How can a binder grip a surface where charged side chains crowd around an exposed strand and a few hydrophobic patches? It has to cover the nonpolar parts while leaving each charge a partner or access to water. This site on a ribosomal L7Ae/L30e/S12e/Gadd45 family protein from Eubacteriales poses that problem for a 122-residue nanobody.

Target: MRSKINSYLGFAKKSGNLMSGINTCIFGISKGKVKLVILAEDISENSEKKIMKEIRKHGVRYVKYGRGDDLSHAVGTSGRSVFAVCDDNFMKVILDEINRESE

Starting nanobody: QVQLQESGGGLVQPGGSLRLSCAASGFKKRYNSLSWVRQAPGEGREWVSSIDPSLGETYYADSVKGRFTIARDNVKNTLYLLMDSLKSDDTAVYYCAKSVYFTPNLLDAAYWGQGTQVTVSS

Predicted starting complex, target first:
């Protein structure tokens, strides 16, 4: 049912290494805690403009991946389109798996 | 497999213009990041320009701001670099680079093209 990426997101959340929700992620970006932002592919235009302003301002890595409802479920929440990974090791394994899926 | 092919380089006088193209193929997700990076003889790679896959916002190294323009055709999956007011310091091999994530000044891309030579001399 769940992809490897969704499992890594769940583990990152349980270990305190993941933020979810646009305002929480913006705050994390401003504090220099965010290693990778994940934007759901179905993110609304208004939310996308809002988070991209902060991403551009701080030069943070980001990827567009997955559906908001699938990602939200994987981390134990609902209605979220923006997620932030705050750990280099989780970032690396997530990016490696996204790269495999993209080929 | 991922393939990146640059074209449009050449010899040009200072003040001249060139248009580079990068044809990209072999990957499934259209939201992958493409960037221009250049390397002058005997120097390291220098990031030149990127366009983000989300809102299409453009980013430029300070050395090229106001003179270079990046554009992307998502239908053809082609990246362009329009270079105006060229200087001798712009002489380099220009590479198209791809990653699955975006950051403006990416230098550790997963895939690289063969490059196209740009030479600016009088």
């Amino acid at each position: 049912m769940r992809s490897k990426i969704n499992s890594y997101l769940g583990f990152a959340k349980k270990s305190g290494n993941l933020m979810s929700g646009i305002n929480t992620c913006i705050f994390g970006i401003s504090k220099g805690k965010v290693k990778l932002v994940i934007l759901a592919e179905d993110i609304s235009e208004n939310s996308e403009k809002k988070i991209m302003k902060e991403i551009r301002k701080h030069g943070v890595r980001y990827v567009k991946y997955g559906r908001g409802d699938d990602l939200s479920h994987a981390v134990g929440t609902s209605g979220r389109s923006v997620f932030a990974v705050c750990d280099d090791n989780f970032m690396k394994v997530i990016l490696d798996e996204i790269n495999r899926e993209s080929e | 497999q991922v393939q990146l092919q640059e074209s449009g380089g050449g010899l040009v006088q200072p003040g001249g213009s060139l248009r580079l193209s990068c044809a990209a193929s072999g990957f499934k997700k259209r939201y992958n990041s493409l960037s221009w990076v250049r390397q002058a003889p005997g120097e390291g790679r220098e990031w030149v320009s990127s366009i983000d896959p989300s809102l299409g916002e453009t980013y430029y190294a300070d050395s090229v701001k106001g003179r270079f323009t990046i554009a992307r055709d998502n239908v053809k999956n082609t990246l362009y670099l329009l270079m105006d007011s060229l200087k001798s310091d712009d002489t380099a091999v220009y590479y198209c680079a791809k990653s699955v994530y975006f950051t403006p000044n990416l230098l550790d891309a997963a895939y690289w093209g063969q490059g196209t030579q740009v030479t600016v001399s009088s």

All structures here are computed, and every change in binding is a prediction rather than a measurement. Numbering runs sequentially along each chain, not by an antibody scheme, and CDR1, CDR2 and CDR3 are the nanobody's binding loops. Each mutant is made from the incumbent, the best design so far, and compared with it.

Is predicted binding lost with S54N+Y101W? Binder S54, in CDR2, hydrogen-bonds to target E48 and Y62 and lies against M52 and Y62. Binder Y101, in CDR3, rests on target R61 and L95.

Result: No, predicted binding improves, and this mutant becomes the incumbent. N54 hydrogen-bonds to target E48 and K64, while W101 keeps the tyrosine's partners. An amide can donate to an acid and accept from a lysine, and an indole offers more surface, so either replacement could be responsible.

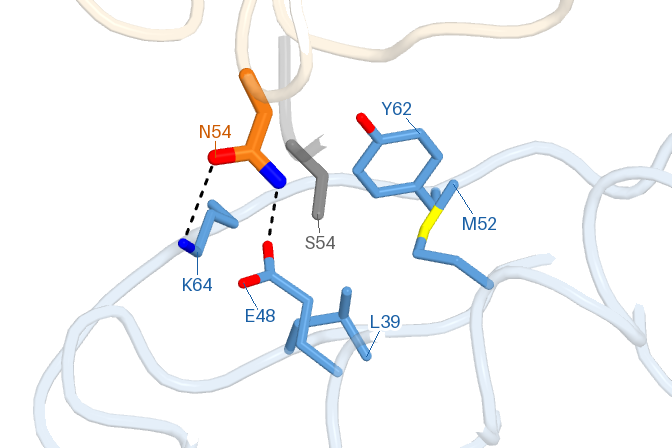
S54N is shown with the old side chain in gray, the new one in orange, and target E48, M52, Y62 and K64 in blue. Only one of the repeated predictions is pictured each time, with dashes for its possible hydrogen bonds; the description keeps to bonds found in a majority of the models.

Does Y31F+D52E retain, exceed or fall short of the incumbent's modelled binding? Binder Y31, in CDR1, touches target E41 and K64. Binder D52, in CDR2, sits against target Y62 and hydrogen-bonds to it.

Result: It falls far short in the model. F31 lies along target Y62, V63 and K64, and E52 keeps the aspartate's contacts. The longer acid may fit poorly, but the contacts do not explain the drop, and this mutant cannot separate the two replacements.

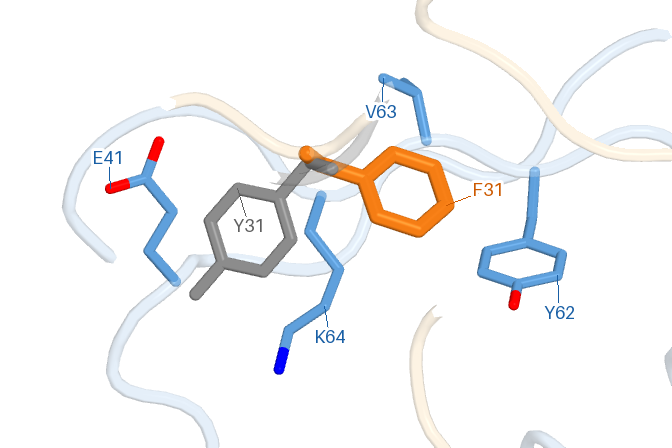
Y31F is shown with target E41, Y62, V63 and K64.

Does predicted binding rise after G26R? Binder G26, in CDR1, only grazes target E103, the last residue of that chain.

Result: No, it is predicted to fall. R26 finds no lasting partner, and nearby binder K28 loses its contact with target S102, including a backbone hydrogen bond. Glycine may allow a loop shape that arginine disturbs.

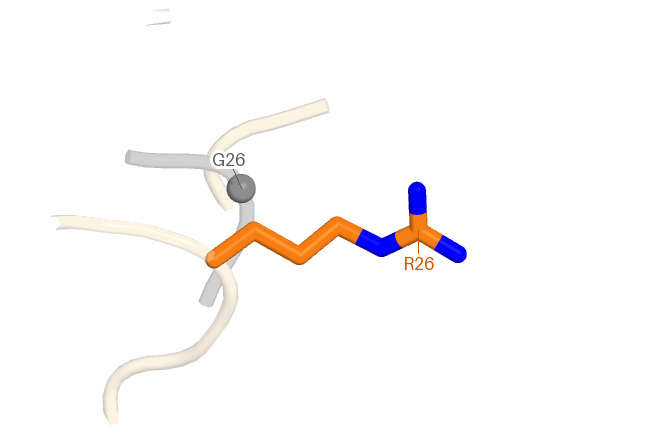
G26R is shown with no target residue near enough to draw.

If Y59F were the only difference from the incumbent, would computed binding remain the same? Binder Y59, in CDR2, makes only glancing contact with target R56.

Result: No, computed binding increases, and Y59F is carried forward. F59 settles against target R56, which also gains a salt bridge to binder D52. Aromatic faces suit arginine's flat, charged end, and removing the hydroxyl probably lets this ring sit better.

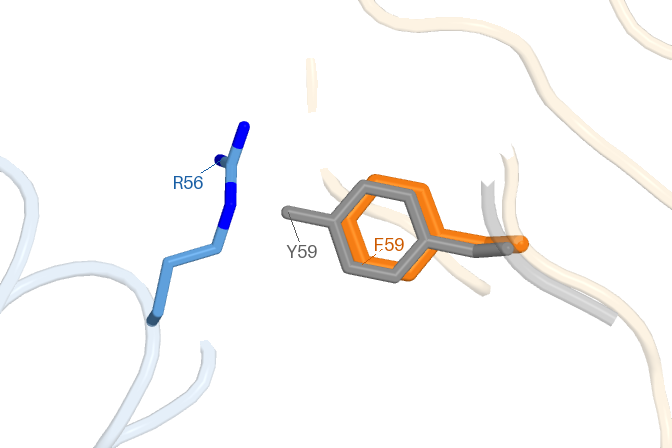
Y59F is shown beside target R56.

In the model, does Y31F+W101Y tighten or loosen the complex? Binder Y31 contacts target E41 and K64, and binder W101 covers target R61 and L95.

Result: Neither; predicted binding is about the same, so the incumbent stays. F31 moves onto target Y62, V63 and K64, and Y101 keeps the tryptophan's partners. Binder N54 trades a hydrogen bond to target Y62 for bonds to E48 and K64, while binder D108 loses a salt bridge to target R61. Gains and losses may cancel.

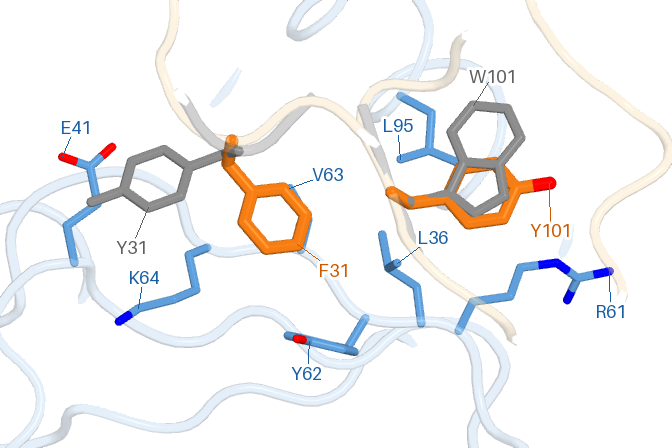
Y31F+W101Y is shown with target E41, R61, Y62, V63, K64 and L95.

Is predicted binding lost with W101R? The indole of binder W101 leans on target R61 and L95.

Result: Yes, predicted binding declines sharply. The mutant cannot be placed reliably on the target, so its contacts are unknown. A positive charge plausibly suits neither the arginine nor the leucine that the ring covers.

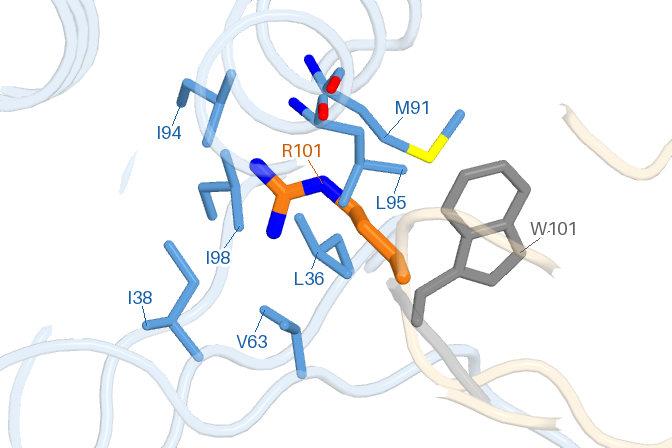
W101R is overlaid on the earlier design's pose, with target L36, I38, V63, M91, I94, L95 and I98.

Does Y31K+F102P retain, exceed or fall short of the incumbent's computed binding? Binder Y31 touches target E41 and K64. Binder F102, in CDR3, lies against target Y62, and their backbones share a hydrogen bond.

Result: Computed binding falls far short, and no dependable arrangement of the complex emerges. Proline has neither an aromatic ring nor a backbone NH, and the new lysine could repel target K64. Either change might do the damage.

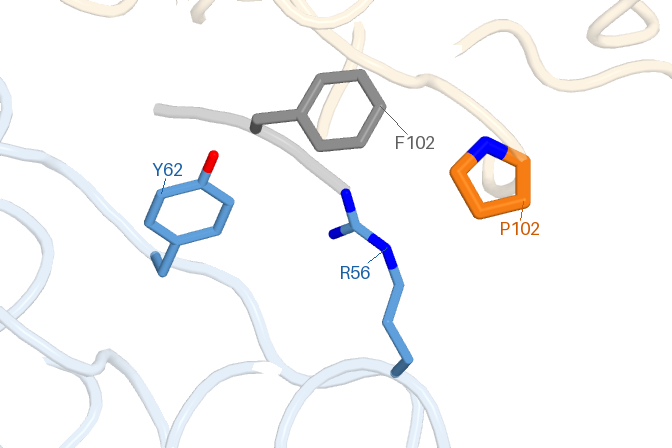
F102P is overlaid on the earlier design's pose, with target R56 and Y62.

Does modelled binding rise after V100T? Binder V100, in CDR3, nestles against I98 and N99 on a target helix.

Result: No, modelled binding falls steeply. T100 touches the same residues, although binder T103 loses contact with target R61 and binder K28 loses a hydrogen bond to the backbone of target E101. Threonine is nearly valine's shape, so the likely cost is placing a hydroxyl where a methyl meets nonpolar surface.

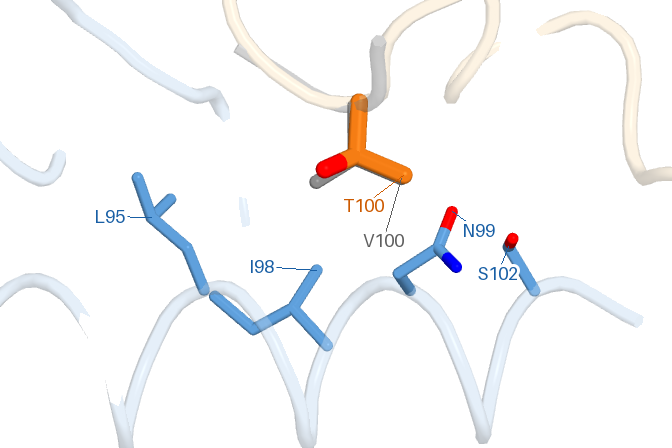
V100T is shown with target L95, I98, N99 and S102.

With F59P as the only difference from the incumbent, would predicted binding stay the same? The ring of binder F59 rests on target R56.

Result: No, a large decrease is predicted. P59 makes no consistent contact, and the salt bridge from binder D52 to target R56 disappears. Losing the ring is a likely cause, and proline may also strain the backbone.

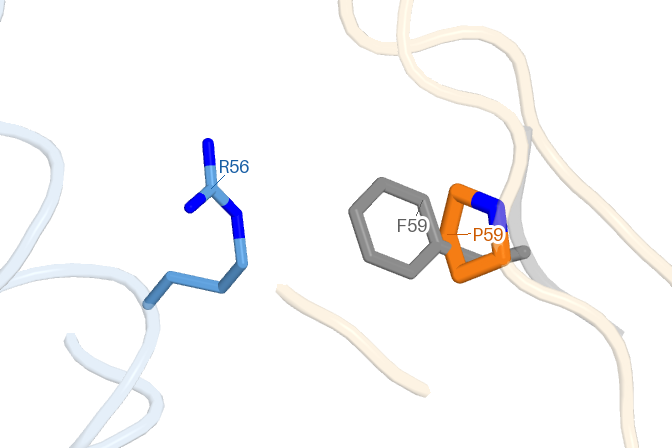
F59P is shown beside target R56.

Does F59E tighten or loosen the modelled complex? Here an acid replaces the binder ring that lies against target R56.

Result: It loosens the modelled complex greatly. Although glutamate could in principle pair with arginine, E59 forms no stable contact with the target. An opposite charge nearby seems a poor substitute for a well-placed ring.

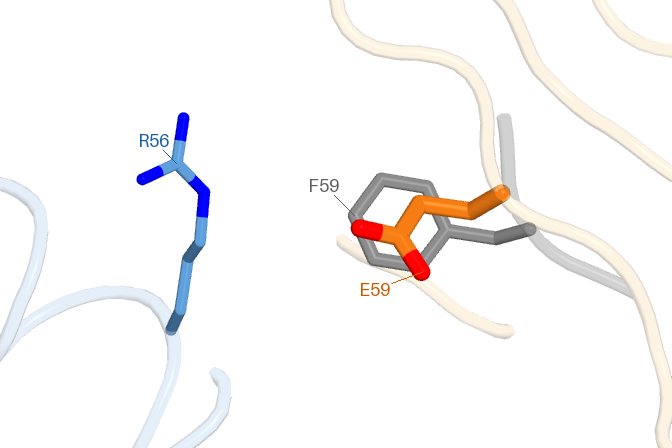
F59E is shown beside target R56.

Is computed binding lost with N54F+F102D? In the incumbent, N54 hydrogen-bonds to target Y62 and touches K64. Binder F102 holds target Y62 through both packing and a backbone hydrogen bond.

Result: Yes, computed binding declines severely, and the structure is too uncertain to yield contacts. One replacement removes a hydrogen-bonding amide and the other puts a charge in place of a ring, so their shares of the loss are unknown.

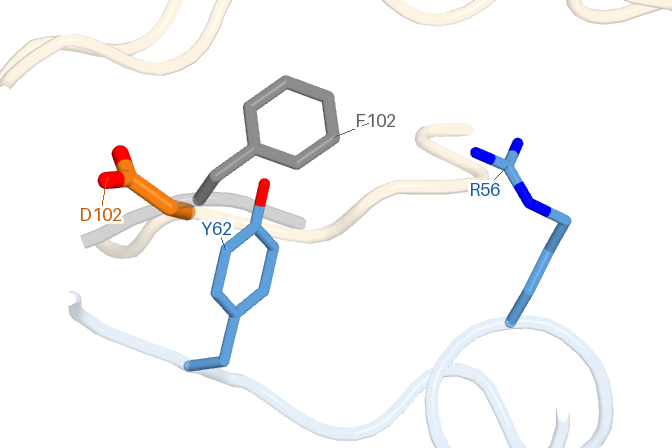
F102D is shown with target R56 and Y62.

Does F59L retain, exceed or fall short of the incumbent's predicted binding? Binder F59, which contacts target R56, gives way to a branched hydrophobic side chain.

Result: It is predicted to fall far short. L59 fails to hold a contact with the target, and binder R30 ends up near the like charge of target K64. Hydrophobicity alone appears insufficient here, which supports a role for the flat aromatic face.

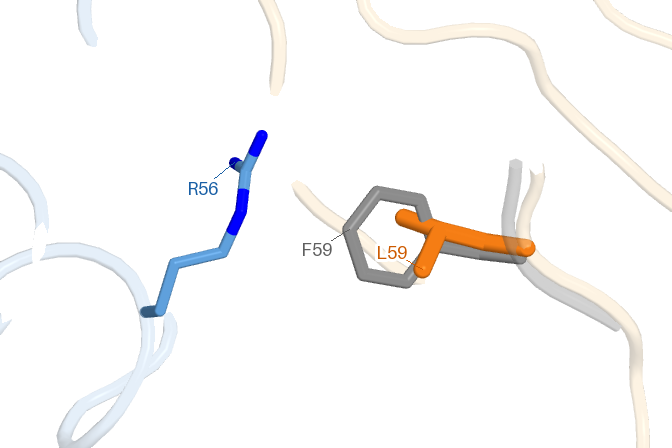
F59L is shown beside target R56.

Does computed binding rise after T58L+F59Y? Binder T58, in CDR2, has no regular target partner, while its neighbour F59 lies on target R56.

Result: No, computed binding falls a long way. Neither new side chain engages the target steadily. Binder D52 loses its salt bridge to target R56, and binder K98 its hydrogen bond to target N99. This agrees with the earlier preference for phenylalanine over tyrosine, though L58 may add a cost of its own.

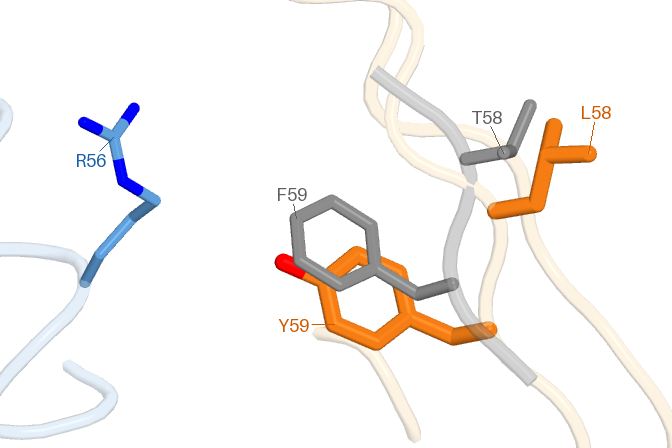
T58L+F59Y is shown with target R56.

If L55T+E57D were all that changed, would modelled binding remain the same? In CDR2, binder L55 touches target M52, and binder E57 forms a salt bridge with target R56.

Result: Yes, modelled binding stays about level, and the incumbent is kept. D57 preserves the salt bridge, while T55 exchanges the methionine contact for a hydrogen bond to target R56. One interaction may compensate for the other.

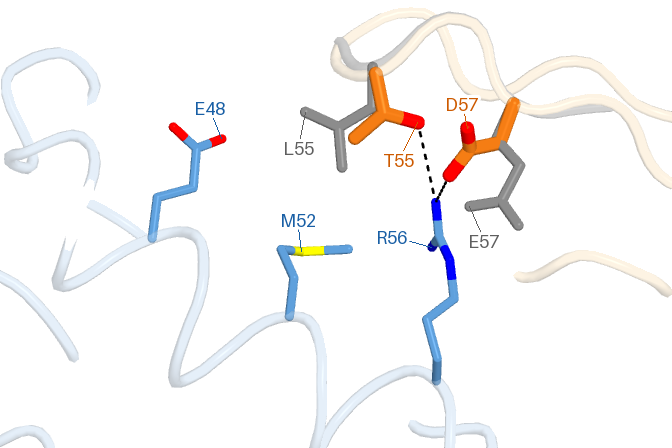
L55T+E57D is shown with target E48, M52 and R56.

In the model, does N54E tighten or loosen the complex? Binder N54 hydrogen-bonds to target Y62 and sits against K64.

Result: The predicted complex is much looser. E54 gains a salt bridge to target K64 but also comes close to the negative charge of target E48. Repulsion probably outweighs the new pairing, a conflict that neutral serine and asparagine avoid.

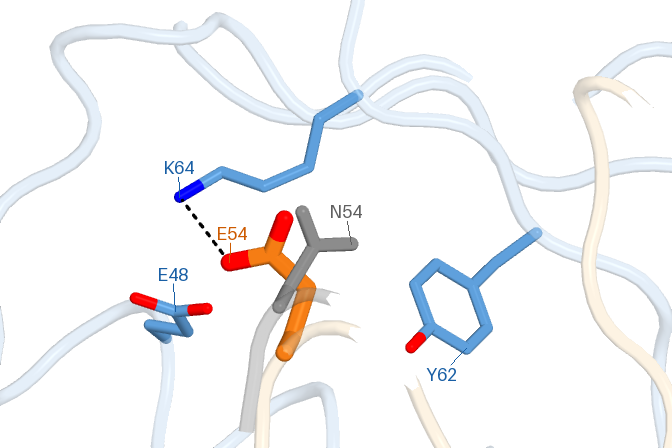
N54E is shown with target E48, Y62 and K64.

Is predicted binding lost with R30Y+T103W? Binder R30, in CDR1, just brushes target E41, and binder T103, in CDR3, rests against target R61.

Result: Yes, predicted binding drops heavily, with no trustworthy placement of the nanobody. Tryptophan may be too bulky beside the target strand, but an effect of R30Y cannot be excluded.

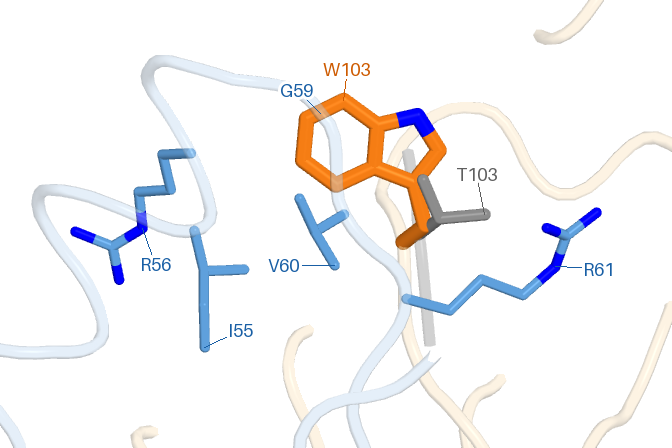
T103W is shown with target I55, R56, G59, V60 and R61.

Does Y31F alone retain, exceed or fall short of the incumbent's modelled binding? Binder Y31 lies against target E41 and K64.

Result: It exceeds it in the model and becomes the incumbent. F31 lines up against target Y62, V63 and K64, and binder N54 switches its hydrogen bonding from target Y62 to E48 and K64. Without its hydroxyl, the ring seems to fit the strand better. This suggests that W101Y cancels the benefit in Y31F+W101Y, and that D52E is the liability in Y31F+D52E, although that pair comes from an earlier incumbent.

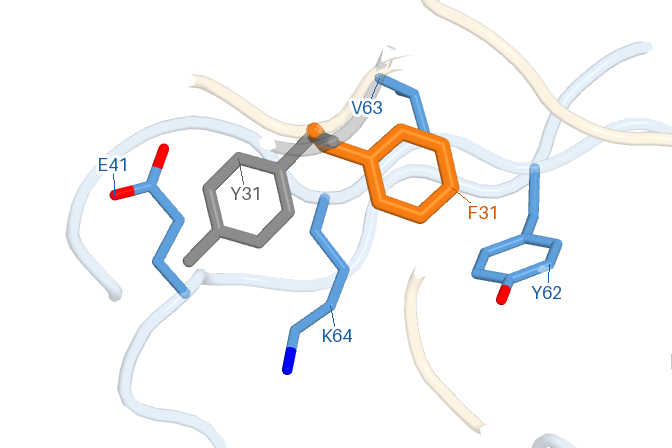
Y31F is shown with target E41, Y62, V63 and K64.

Does predicted binding rise after T103Q+A110D? In CDR3, binder T103 contacts target R61, while binder A110 scarcely reaches target N99.

Result: Yes, predicted binding rises, and both replacements are kept. Q103 hydrogen-bonds to target R61 and the backbone of G59, and lies against V60 and R61. Binder D110 now meets target N99. Longer polar side chains may close gaps at both places, but neither can be credited alone.

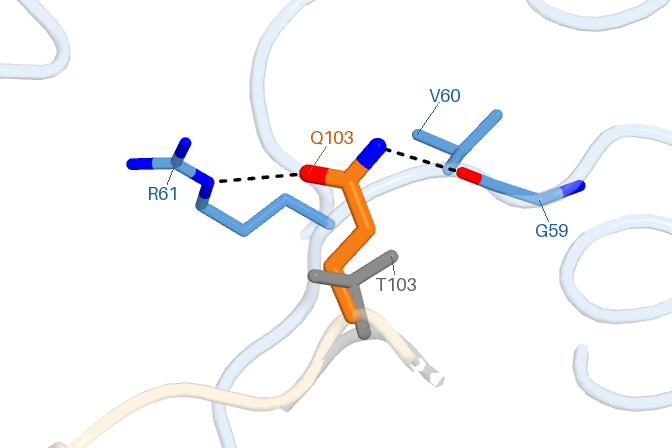
T103Q is shown with target G59, V60 and R61.

The best design overall carries Y31F+S54N+Y59F+Y101W+T103Q+A110D. Its interface is modelled with confidence, and it is predicted to bind far better than the starting nanobody.

Final nanobody: QVQLQESGGGLVQPGGSLRLSCAASGFKKRFNSLSWVRQAPGEGREWVSSIDPNLGETFYADSVKGRFTIARDNVKNTLYLLMDSLKSDDTAVYYCAKSVWFQPNLLDADYWGQGTQVTVSS

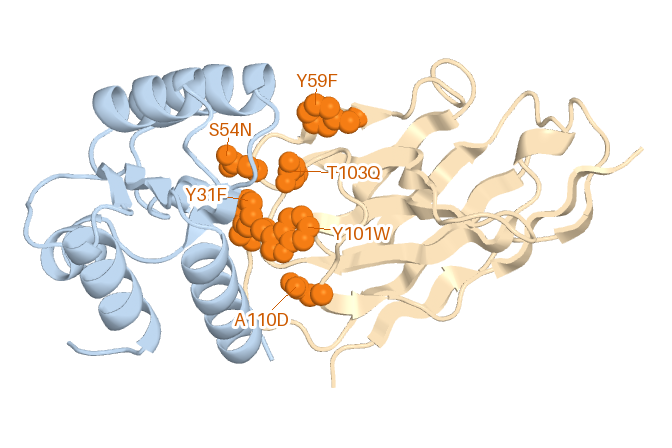
The whole final complex is shown with the target in pale blue, the binder in pale orange, and side chains that differ from the start as orange spheres.

For this target, the predictions favor aromatic rings on the exposed strand and its neighbouring arginines. On the binder, that means phenylalanine at 31 along target Y62 to K64, phenylalanine at 59 on target R56, and tryptophan at 101 over target R61 and L95. Binder V100 adds nonpolar contact with target I98. Binder F102 pairs with the backbone of target Y62, though it is never varied alone.

Around these, the predictions favor polar groups of suitable reach and charge: binder D52 and an acid at 57 for target R56, a neutral amide at 54 between target E48 and K64, and binder Q103 and D110 taken together. They argue against proline, glutamate or leucine at binder position 59, arginine at 26 or 101, threonine at 100, glutamate at 54 and, less certainly, a longer acid at 52.